Target, an L,D-transpeptidase from Candidatus Tokpelaia sp.: MMFFYPQIYAARQDNGYIVPQIPYARVNPQYLRQIVDNTTGEQPGTIVVDRKRHYLYLVLRDNLAIRYGIGIGREGFSWQGTATINRKAAWPQWNATAGMVQRAGKNGALLRRHFDGRLDNPMAARALYIARSGRDTLYRIHGTPEWWTIGKNVGSGCFRMFNQDIIDLYDRVPAGARIIVR

Starting nanobody: QVQLQESGGGLVQAGGSLRLSCAASGQTFRIIAMGWFRQAPGKEREFVALIDDYGIRTYYADSVQGRFTISRDNAETTVYLQMNSLKPEDTAVYYCAAQVLRRGGGAANSVYWGQGTQVTVSS

This is the structural model for those sequences.
């Protein structure tokens, strides 16, 4: 389903930042945004993450879903279950956790830098924040400039998406939306 | 089968405006995106504007950004292209295109085209 991908994945300006194009012809087509039959068993408005297949679904009406490709970082495998999207941010600020700084060792000083939402920020263009029982789980769905990691288990972070795709998901998903990680 | 019918083309002076329409009809397939392309004589067909199935996301060619607006009538499966501040270089045949979802997953070759409508912008 590639007819409109030149436009969907084009470079664009977003909040004063340039989002680079995605070289969609070099991506396995299964990880490019597409509308599919809803096989999740969930209701419209629900986000469903399939960690094994590297997909994220947004369930739509009429038994359809938007399927996005995801990359899964180290943190993305440590949890599954049901939660909610409690907060959304465009070009979010990001801070390394103490554990990330410790594991980086000598490079920990670089991780202590506060990121102000620039493209080199690990969360990039958008973040959806995941909470359970009113508490921040510290898990995120977020963007990445590293398009080659979509469909793979690489790097840090939880669930990463093409910036063009997380921007699309962000605009469709209200705060309070249900998320199921499988 | 989906049939696309464009209308609203014509001759207009530079700086003027036109509104193109594209009505989709035929058997019920899910139309997941609609857009406009144009082709000037001796040139390749080029992208103009796109609107997705939910009317939330629009995309524009750089050459028309800020001057053209794509919109959709959710009730009628009709897409519009409002063209303002027209220039002689906007002269072309404008084609409507629709991407259709077939059951069992998307197919890249499920695109339907209209016959085109001429837009001529005189200086």
């Amino acid at each position: 389903m590639m007819f409109f991908y030149p436009q969907i994945y084009a470079a664009r300006q977003d909040n004063g930042y340039i989002v680079p194009q995605i070289p969609y012809a070099r991506v396995n087509p299964q990880y490019l945004r597409q509308i599919v039959d809803n096989t999740t068993g969930e209701q419209p408005g629900t986000i469903v993450v399939d960690r094994k297949r590297h997909y994220l679904y947004l369930v739509l009406r009429d038994n359809l879903a938007i399927r996005y490709g995801i990359g899964i970082g180290r943190e993305g495998f440590s949890w599954q279950g049901t939660a909610t999207i409690n907060r959304k941010a465009a070009w979010p600020q990001w801070n390394a956790t103490a554990g990330m700084v410790q594991r980086a060792g000598k490079n920990g000083a670089l991780l202590r830098r506060h990121f102000d939402g620039r493209l080199d920020n690990p969360m990039a263009a958008r973040a959806l924040y995941i909470a359970r029982s009113g508490r921040d789980t510290l898990y995120r769905i977020h963007g990445t400039p590293e398009w080659w990691t979509i469909g793979k288990n690489v790097g840090s972070g939880c669930f990463r998406m093409f910036n063009q795709d997380i921007i699309d998901l962000y605009d469709r998903v209200p705060a309070g939306a249900r998320i199921i990680v499988r | 089968q989906v049939q696309l019918q464009e209308s609203g083309g014509g001759l207009v002076q530079a700086g003027g405006s036109l509104r193109l329409s594209c009505a989709a009809s035929g058997q019920t397939f899910r139309i997941i995106a609609m857009g406009w392309f144009r082709q000037a004589p001796g040139k390749e067909r080029e992208f103009v504007a796109l609107i997705d199935d939910y009317g939330i996301r629009t995309y524009y060619a750089d050459s028309v950004q800020g001057r053209f607006t794509i919109s959709r009538d959710n009730a009628e499966t009709t897409v519009y292209l409002q063209m303002n501040s027209l220039k002689p270089e906007d002269t072309a045949v404008y084609y409507c295109a629709a991407q259709v979802l077939r059951r069992g997953g998307g197919a890249a070759n499920s695109v339907y085209w209209g016959q085109g409508t001429q837009v001529t912008v005189s200086s």

The site had three parts. The target's N-terminal loop and helix presented F3, F4, Q7 and I8 to the nanobody's framework and CDRs. A patch around target I35, D37, D62 and L64 faced CDR1 and CDR3, and a helix bearing D168, D171 and R172 faced CDR2. Numbering is sequential along each chain, with no antibody scheme applied. All structures and binding outcomes here were computed, and none was measured experimentally.

## Variant 1: R30D, D52N

In CDR1, R30 formed a salt bridge with target D62 and lay against L64. In CDR2, D52 paired with target R172, close to the like-charged D168. Replacing both had a strongly negative predicted effect, and no reliable pose emerged. Two salt bridges were forfeited and an acid introduced near D62, but neither substitution can be blamed alone.

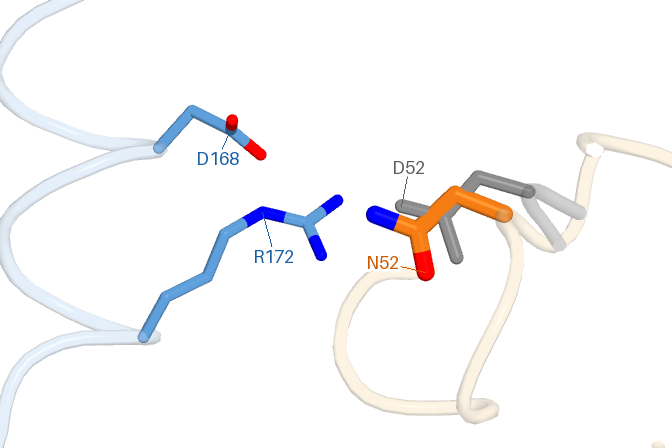
D52N beside target D168 and R172, with the old side chain gray, the new one orange and target residues blue. Only one of the repeated predictions is pictured each time, with dashes for its possible hydrogen bonds; a bond that most other predictions lack is treated as absent in the text.

## Variant 2: L50W

L50, at the base of CDR2, rested on target F4. With tryptophan there, the design ranked far lower and could not be docked with confidence. Perhaps the indole was hard to accommodate among these particular neighbors, though there were no contacts to inspect.

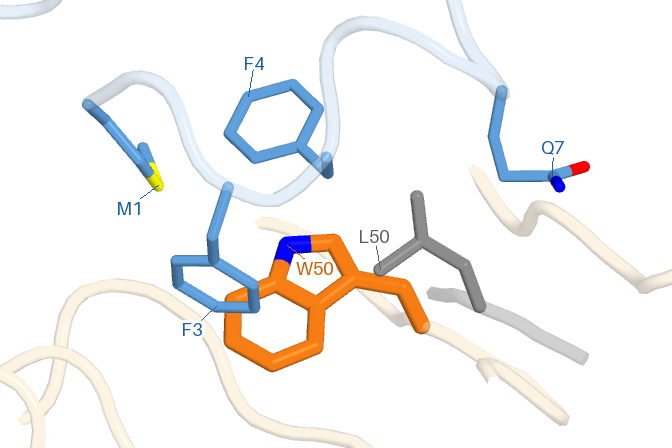
L50W with target M1, F3, F4 and Q7.

## Variant 3: I56L, R57D, G106Q

CDR2's R57 bridged to target D168 and D171 and hydrogen-bonded to the I167 backbone. Binder I56 only grazed target D171 and R172, as G106 did I35. The predicted effect was strongly negative, leaving the binding mode unresolved. Turning an acid toward two aspartates is the obvious suspect, although it was not tested separately.

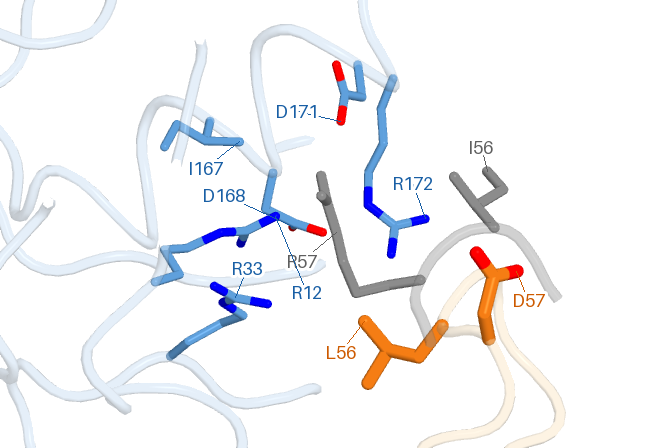
R57D and I56L near target I167, D168, D171 and R172.

## Variant 4: I31T, L101Y

I31 in CDR1 had no persistent target contact, and L101 in CDR3 just brushed target I35 and L64. This variant ranked higher, and both substitutions were carried forward. T31 still made no regular contact, whereas Y101 packed against I35 and L64 and hydrogen-bonded to D37. A ring tipped with a hydroxyl suits a greasy patch edged by an acid, though a contribution from T31 cannot be excluded.

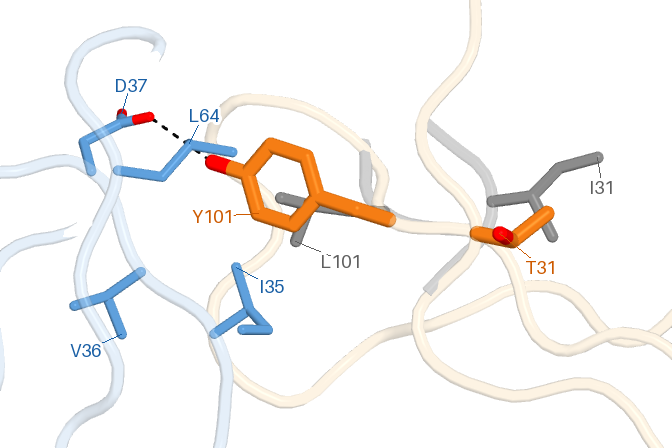
L101Y and I31T, with target I35, V36, D37 and L64.

## Variant 5: R30Y, A33M, I56V

Binder R30 still engaged target D62 and L64, A33 touched F4, and I56 leaned on R172. The predicted effect was positive, making this the best design so far. Y30 traded the salt bridge for packing on I35 and L64, M33 reached M2, F4 and I8, and V56 settled against D171. Nearby, binder L50 picked up target Q7, D53 paired with R172, and Y54 moved from L60 to R172. Broader hydrophobic coverage probably helped, but the three substitutions share the credit.

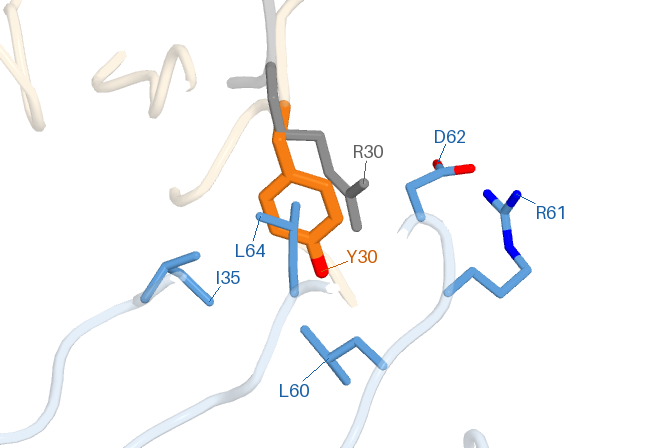
R30Y among target I35, L60, D62 and L64.

## Variant 6: L50F

Binder L50 now touched both F4 and Q7 of the target. Phenylalanine ranked lower than the best design so far. It met the same two residues, so the contacts do not explain the drop.

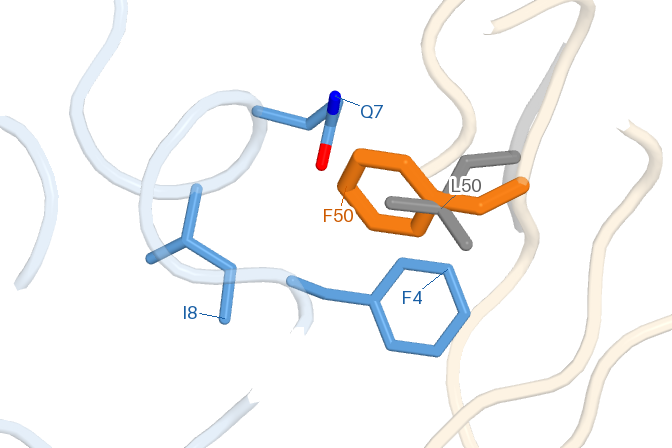
L50F beside target F4, Q7 and I8.

## Variant 7: Y59Q

Y59, at the end of CDR2, covered target Q7 and I8. The predicted effect of glutamine was negative. It kept Q7 and added a hydrogen bond to its backbone, but lost I8, suggesting that the bond was poor compensation for the tyrosine's broad face.

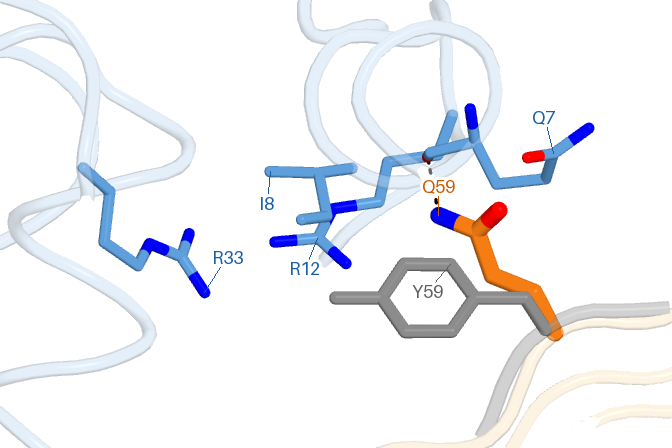
Y59Q with target Q7, I8, R12 and R33.

## Variant 8: Q99L

In CDR3, Q99 lay along target M2, F3 and F4 and hydrogen-bonded to the F3 backbone. The leucine variant ranked lower. L99 touched only M1 and F4 and could not make that bond. Even this hydrophobic loop exposes polar backbone, which the amide apparently served well.

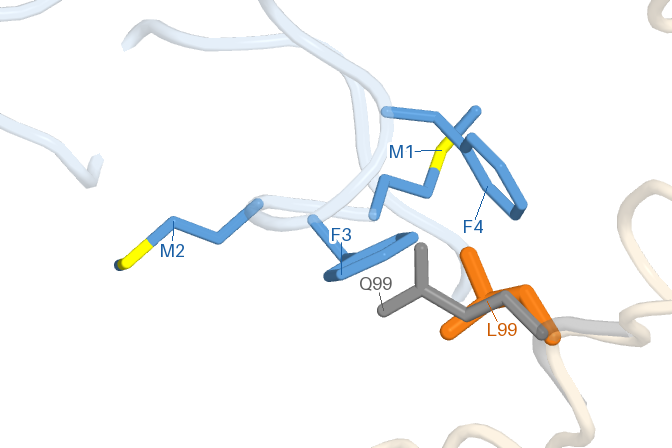
Q99L against target residues M1 to F4.

## Variant 9: R103N

CDR3's R103 formed a salt bridge with target D37 and hydrogen bonds to the backbone of D62 and N63. Asparagine had a negative predicted effect. It hardly reached D37, and the bond from binder Q99 to target F3 also disappeared. Arginine's length and charge were probably both useful in linking these parts of the target.

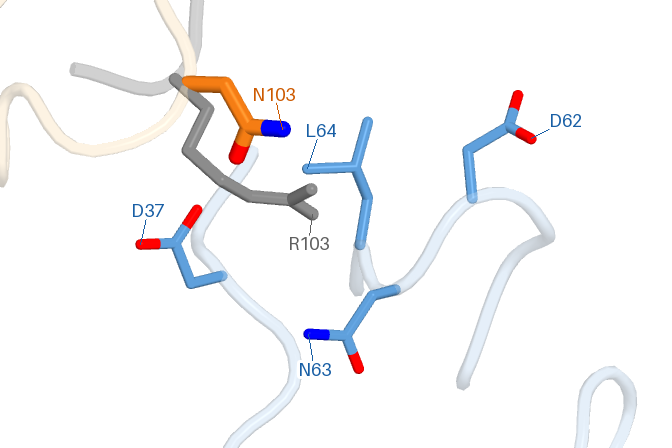
R103N near target D37, D62, N63 and L64.

## Variant 10: M33Y

Binder M33 sat among target M2, F4 and I8. With tyrosine the ranking was essentially unchanged, and methionine stayed. Y33 kept all three contacts and added a hydrogen bond to the target's R33, so the position seems to tolerate a ring without profiting from the extra bond.

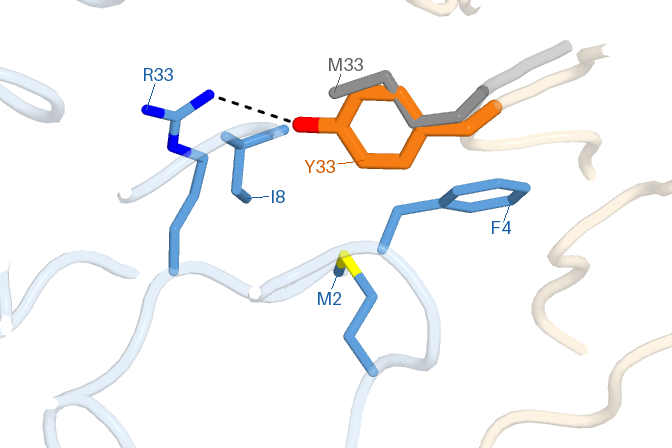
M33Y with target M2, F4, I8 and R33.

## Variant 11: Y30I, Y59F

Binder Y30 covered target I35 and L64, while Y59 covered Q7 and I8. Together the substitutions ranked lower. I30 held only L64, F59 kept both partners, and binder Y54 slipped from target R172 back to L60. Lost packing on I35 could account for this, but so could the missing hydroxyl at position 59.

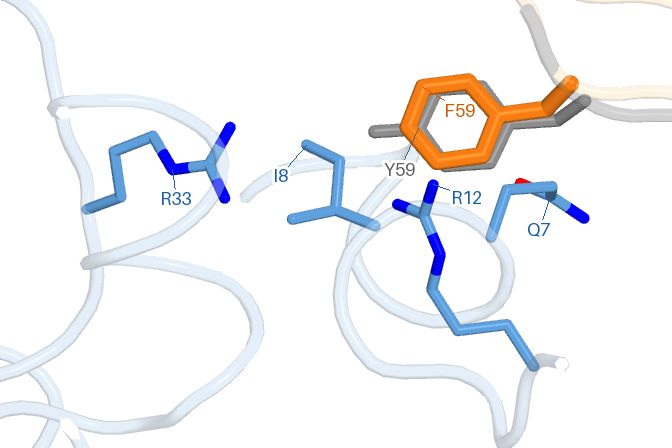
Y59F beside target Q7, I8, R12 and R33.

## Variant 12: L50W

In the best design so far, L50 still rested on target F4 and Q7. The predicted effect of tryptophan was positive, and it was retained. W50 spanned F4, Q7 and I8, reaching a residue that neither leucine nor phenylalanine had, while binder Y59 shifted from I8 to A10. The same substitution had ranked far lower in variant 2. Presumably the five intervening substitutions changed how the indole could sit, though which mattered is unknown.

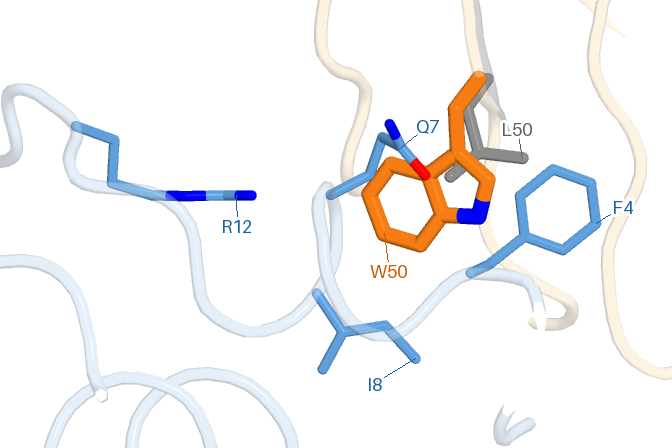
L50W with target F4, Q7, I8 and R12.

## Variant 13: W50L, D53E, Y54F

Binder W50 spanned target F4, Q7 and I8, D53 paired with R172, and Y54 lay against that same arginine. The triple substitution ranked lower. L50 gave up I8 and E53 scarcely met R172, although binder D52 took over the salt bridge and F54 kept its packing and added a backbone hydrogen bond. Given variant 12, losing tryptophan may be explanation enough.

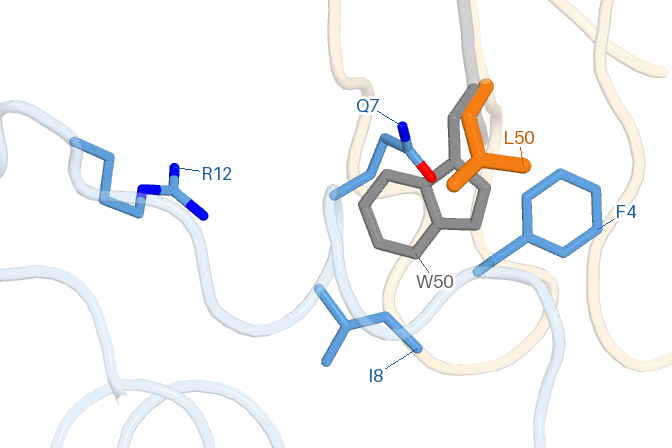
W50L with target F4, Q7, I8 and R12.

## Variant 14: M33L, D52W, Y101H

Binder M33 touched target F4 and I8, and D52 sat near D168. Y101 packed against target I35, V36 and L64 and hydrogen-bonded to D37, including its backbone. The predicted effect was strongly negative, with no trustworthy placement of the nanobody. Crowding at position 52 or a shorter ring at 101 might be responsible, but the three changes cannot be separated.

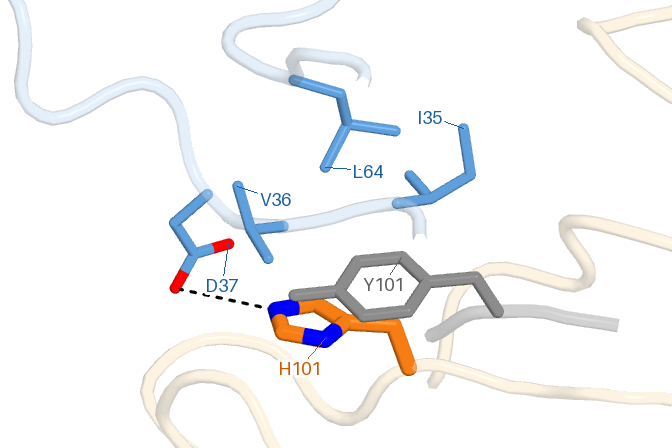
Y101H near target I35, V36, D37 and L64.

## Variant 15: Y54L, Q99I, Y101L

Binder Y54 leaned on target R172, Q99 engaged F3 and F4, and Y101 held the patch around I35 and D37. This variant ranked far lower, and its pose was uncertain. Aliphatic side chains cannot supply the hydrogen bonds made by Q99 and Y101, and all three parts of the site were disturbed at once, which probably compounded the loss.

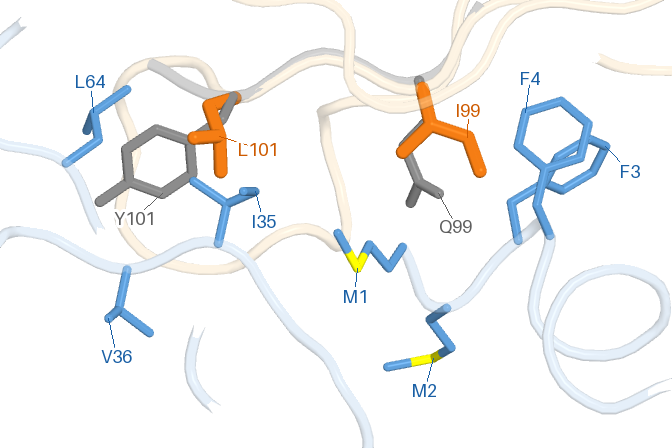
Y101L and Q99I laid onto the earlier design's pose, with target M1 to F4, I35, V36 and L64.

## Variant 16: Y101R

This time Y101, with its packing on target I35, V36 and L64 and its bonds to D37, was replaced alone. The predicted effect was strongly negative, and the pose shifted. R101 gained a salt bridge with D37 and a bond to the I35 backbone, but packed only on V36. In CDR2, D53 and Y54 let go of target R172, which paired with D52 instead. Charge complementarity apparently could not replace the ring's hydrophobic coverage.

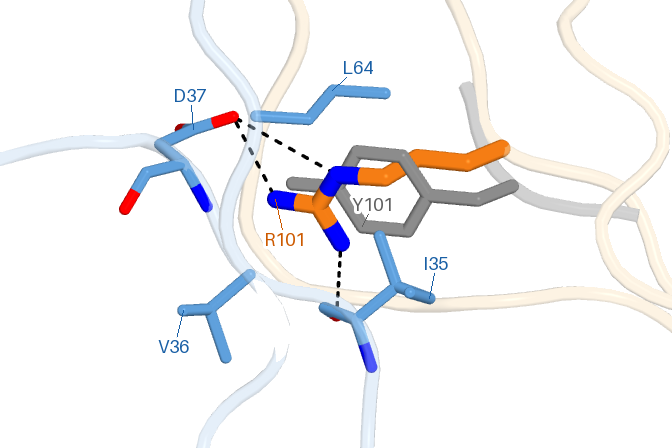
Y101R with target I35, V36, D37 and L64.

## The final design

Variant 12 was the best overall, carrying R30Y, I31T, A33M, L50W, I56V and L101Y. It ranked far higher than the start and had a confidently predicted interface.

Final sequence: QVQLQESGGGLVQAGGSLRLSCAASGQTFYTIMMGWFRQAPGKEREFVAWIDDYGVRTYYADSVQGRFTISRDNAETTVYLQMNSLKPEDTAVYYCAAQVYRRGGGAANSVYWGQGTQVTVSS

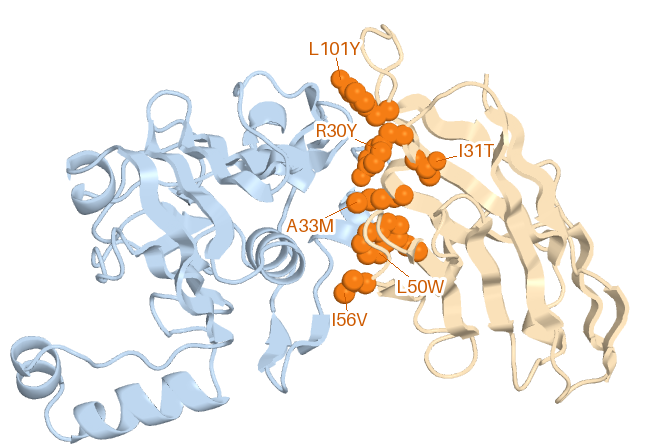
The final complex, with the target pale blue, the binder pale orange and side chains that differ from the start as orange spheres.

## What this target wants

The predictions favor large side chains over the target's F4, Q7 and I8: methionine or tyrosine at binder position 33, tyrosine at 59, and tryptophan at 50, the last only in the later background. Framework F37, F47 and W113, with CDR3's V111, complete the cover around target F3, F4 and Q7, and Q99 supplies an amide for the F3 backbone.

At the target's I35, D37 and L64 patch, they favor tyrosine at 101 for both packing and hydrogen bonding, with arginine at 103 reaching D37 and the neighboring backbone. Y30 adds packing, though it was never tested alone. On the charged helix, the modelled interface pairs binder R57 with target D14 and D171, and binder D53 and Y54 with target R172.

The predictions argue against trading the rings at 59 or 101 for flexible polar side chains, removing the amide at 99, shortening R103 and, less certainly, placing an acid at 57. An added hydrogen bond or salt bridge did not improve predicted binding when it came from a single substitution that gave up packing.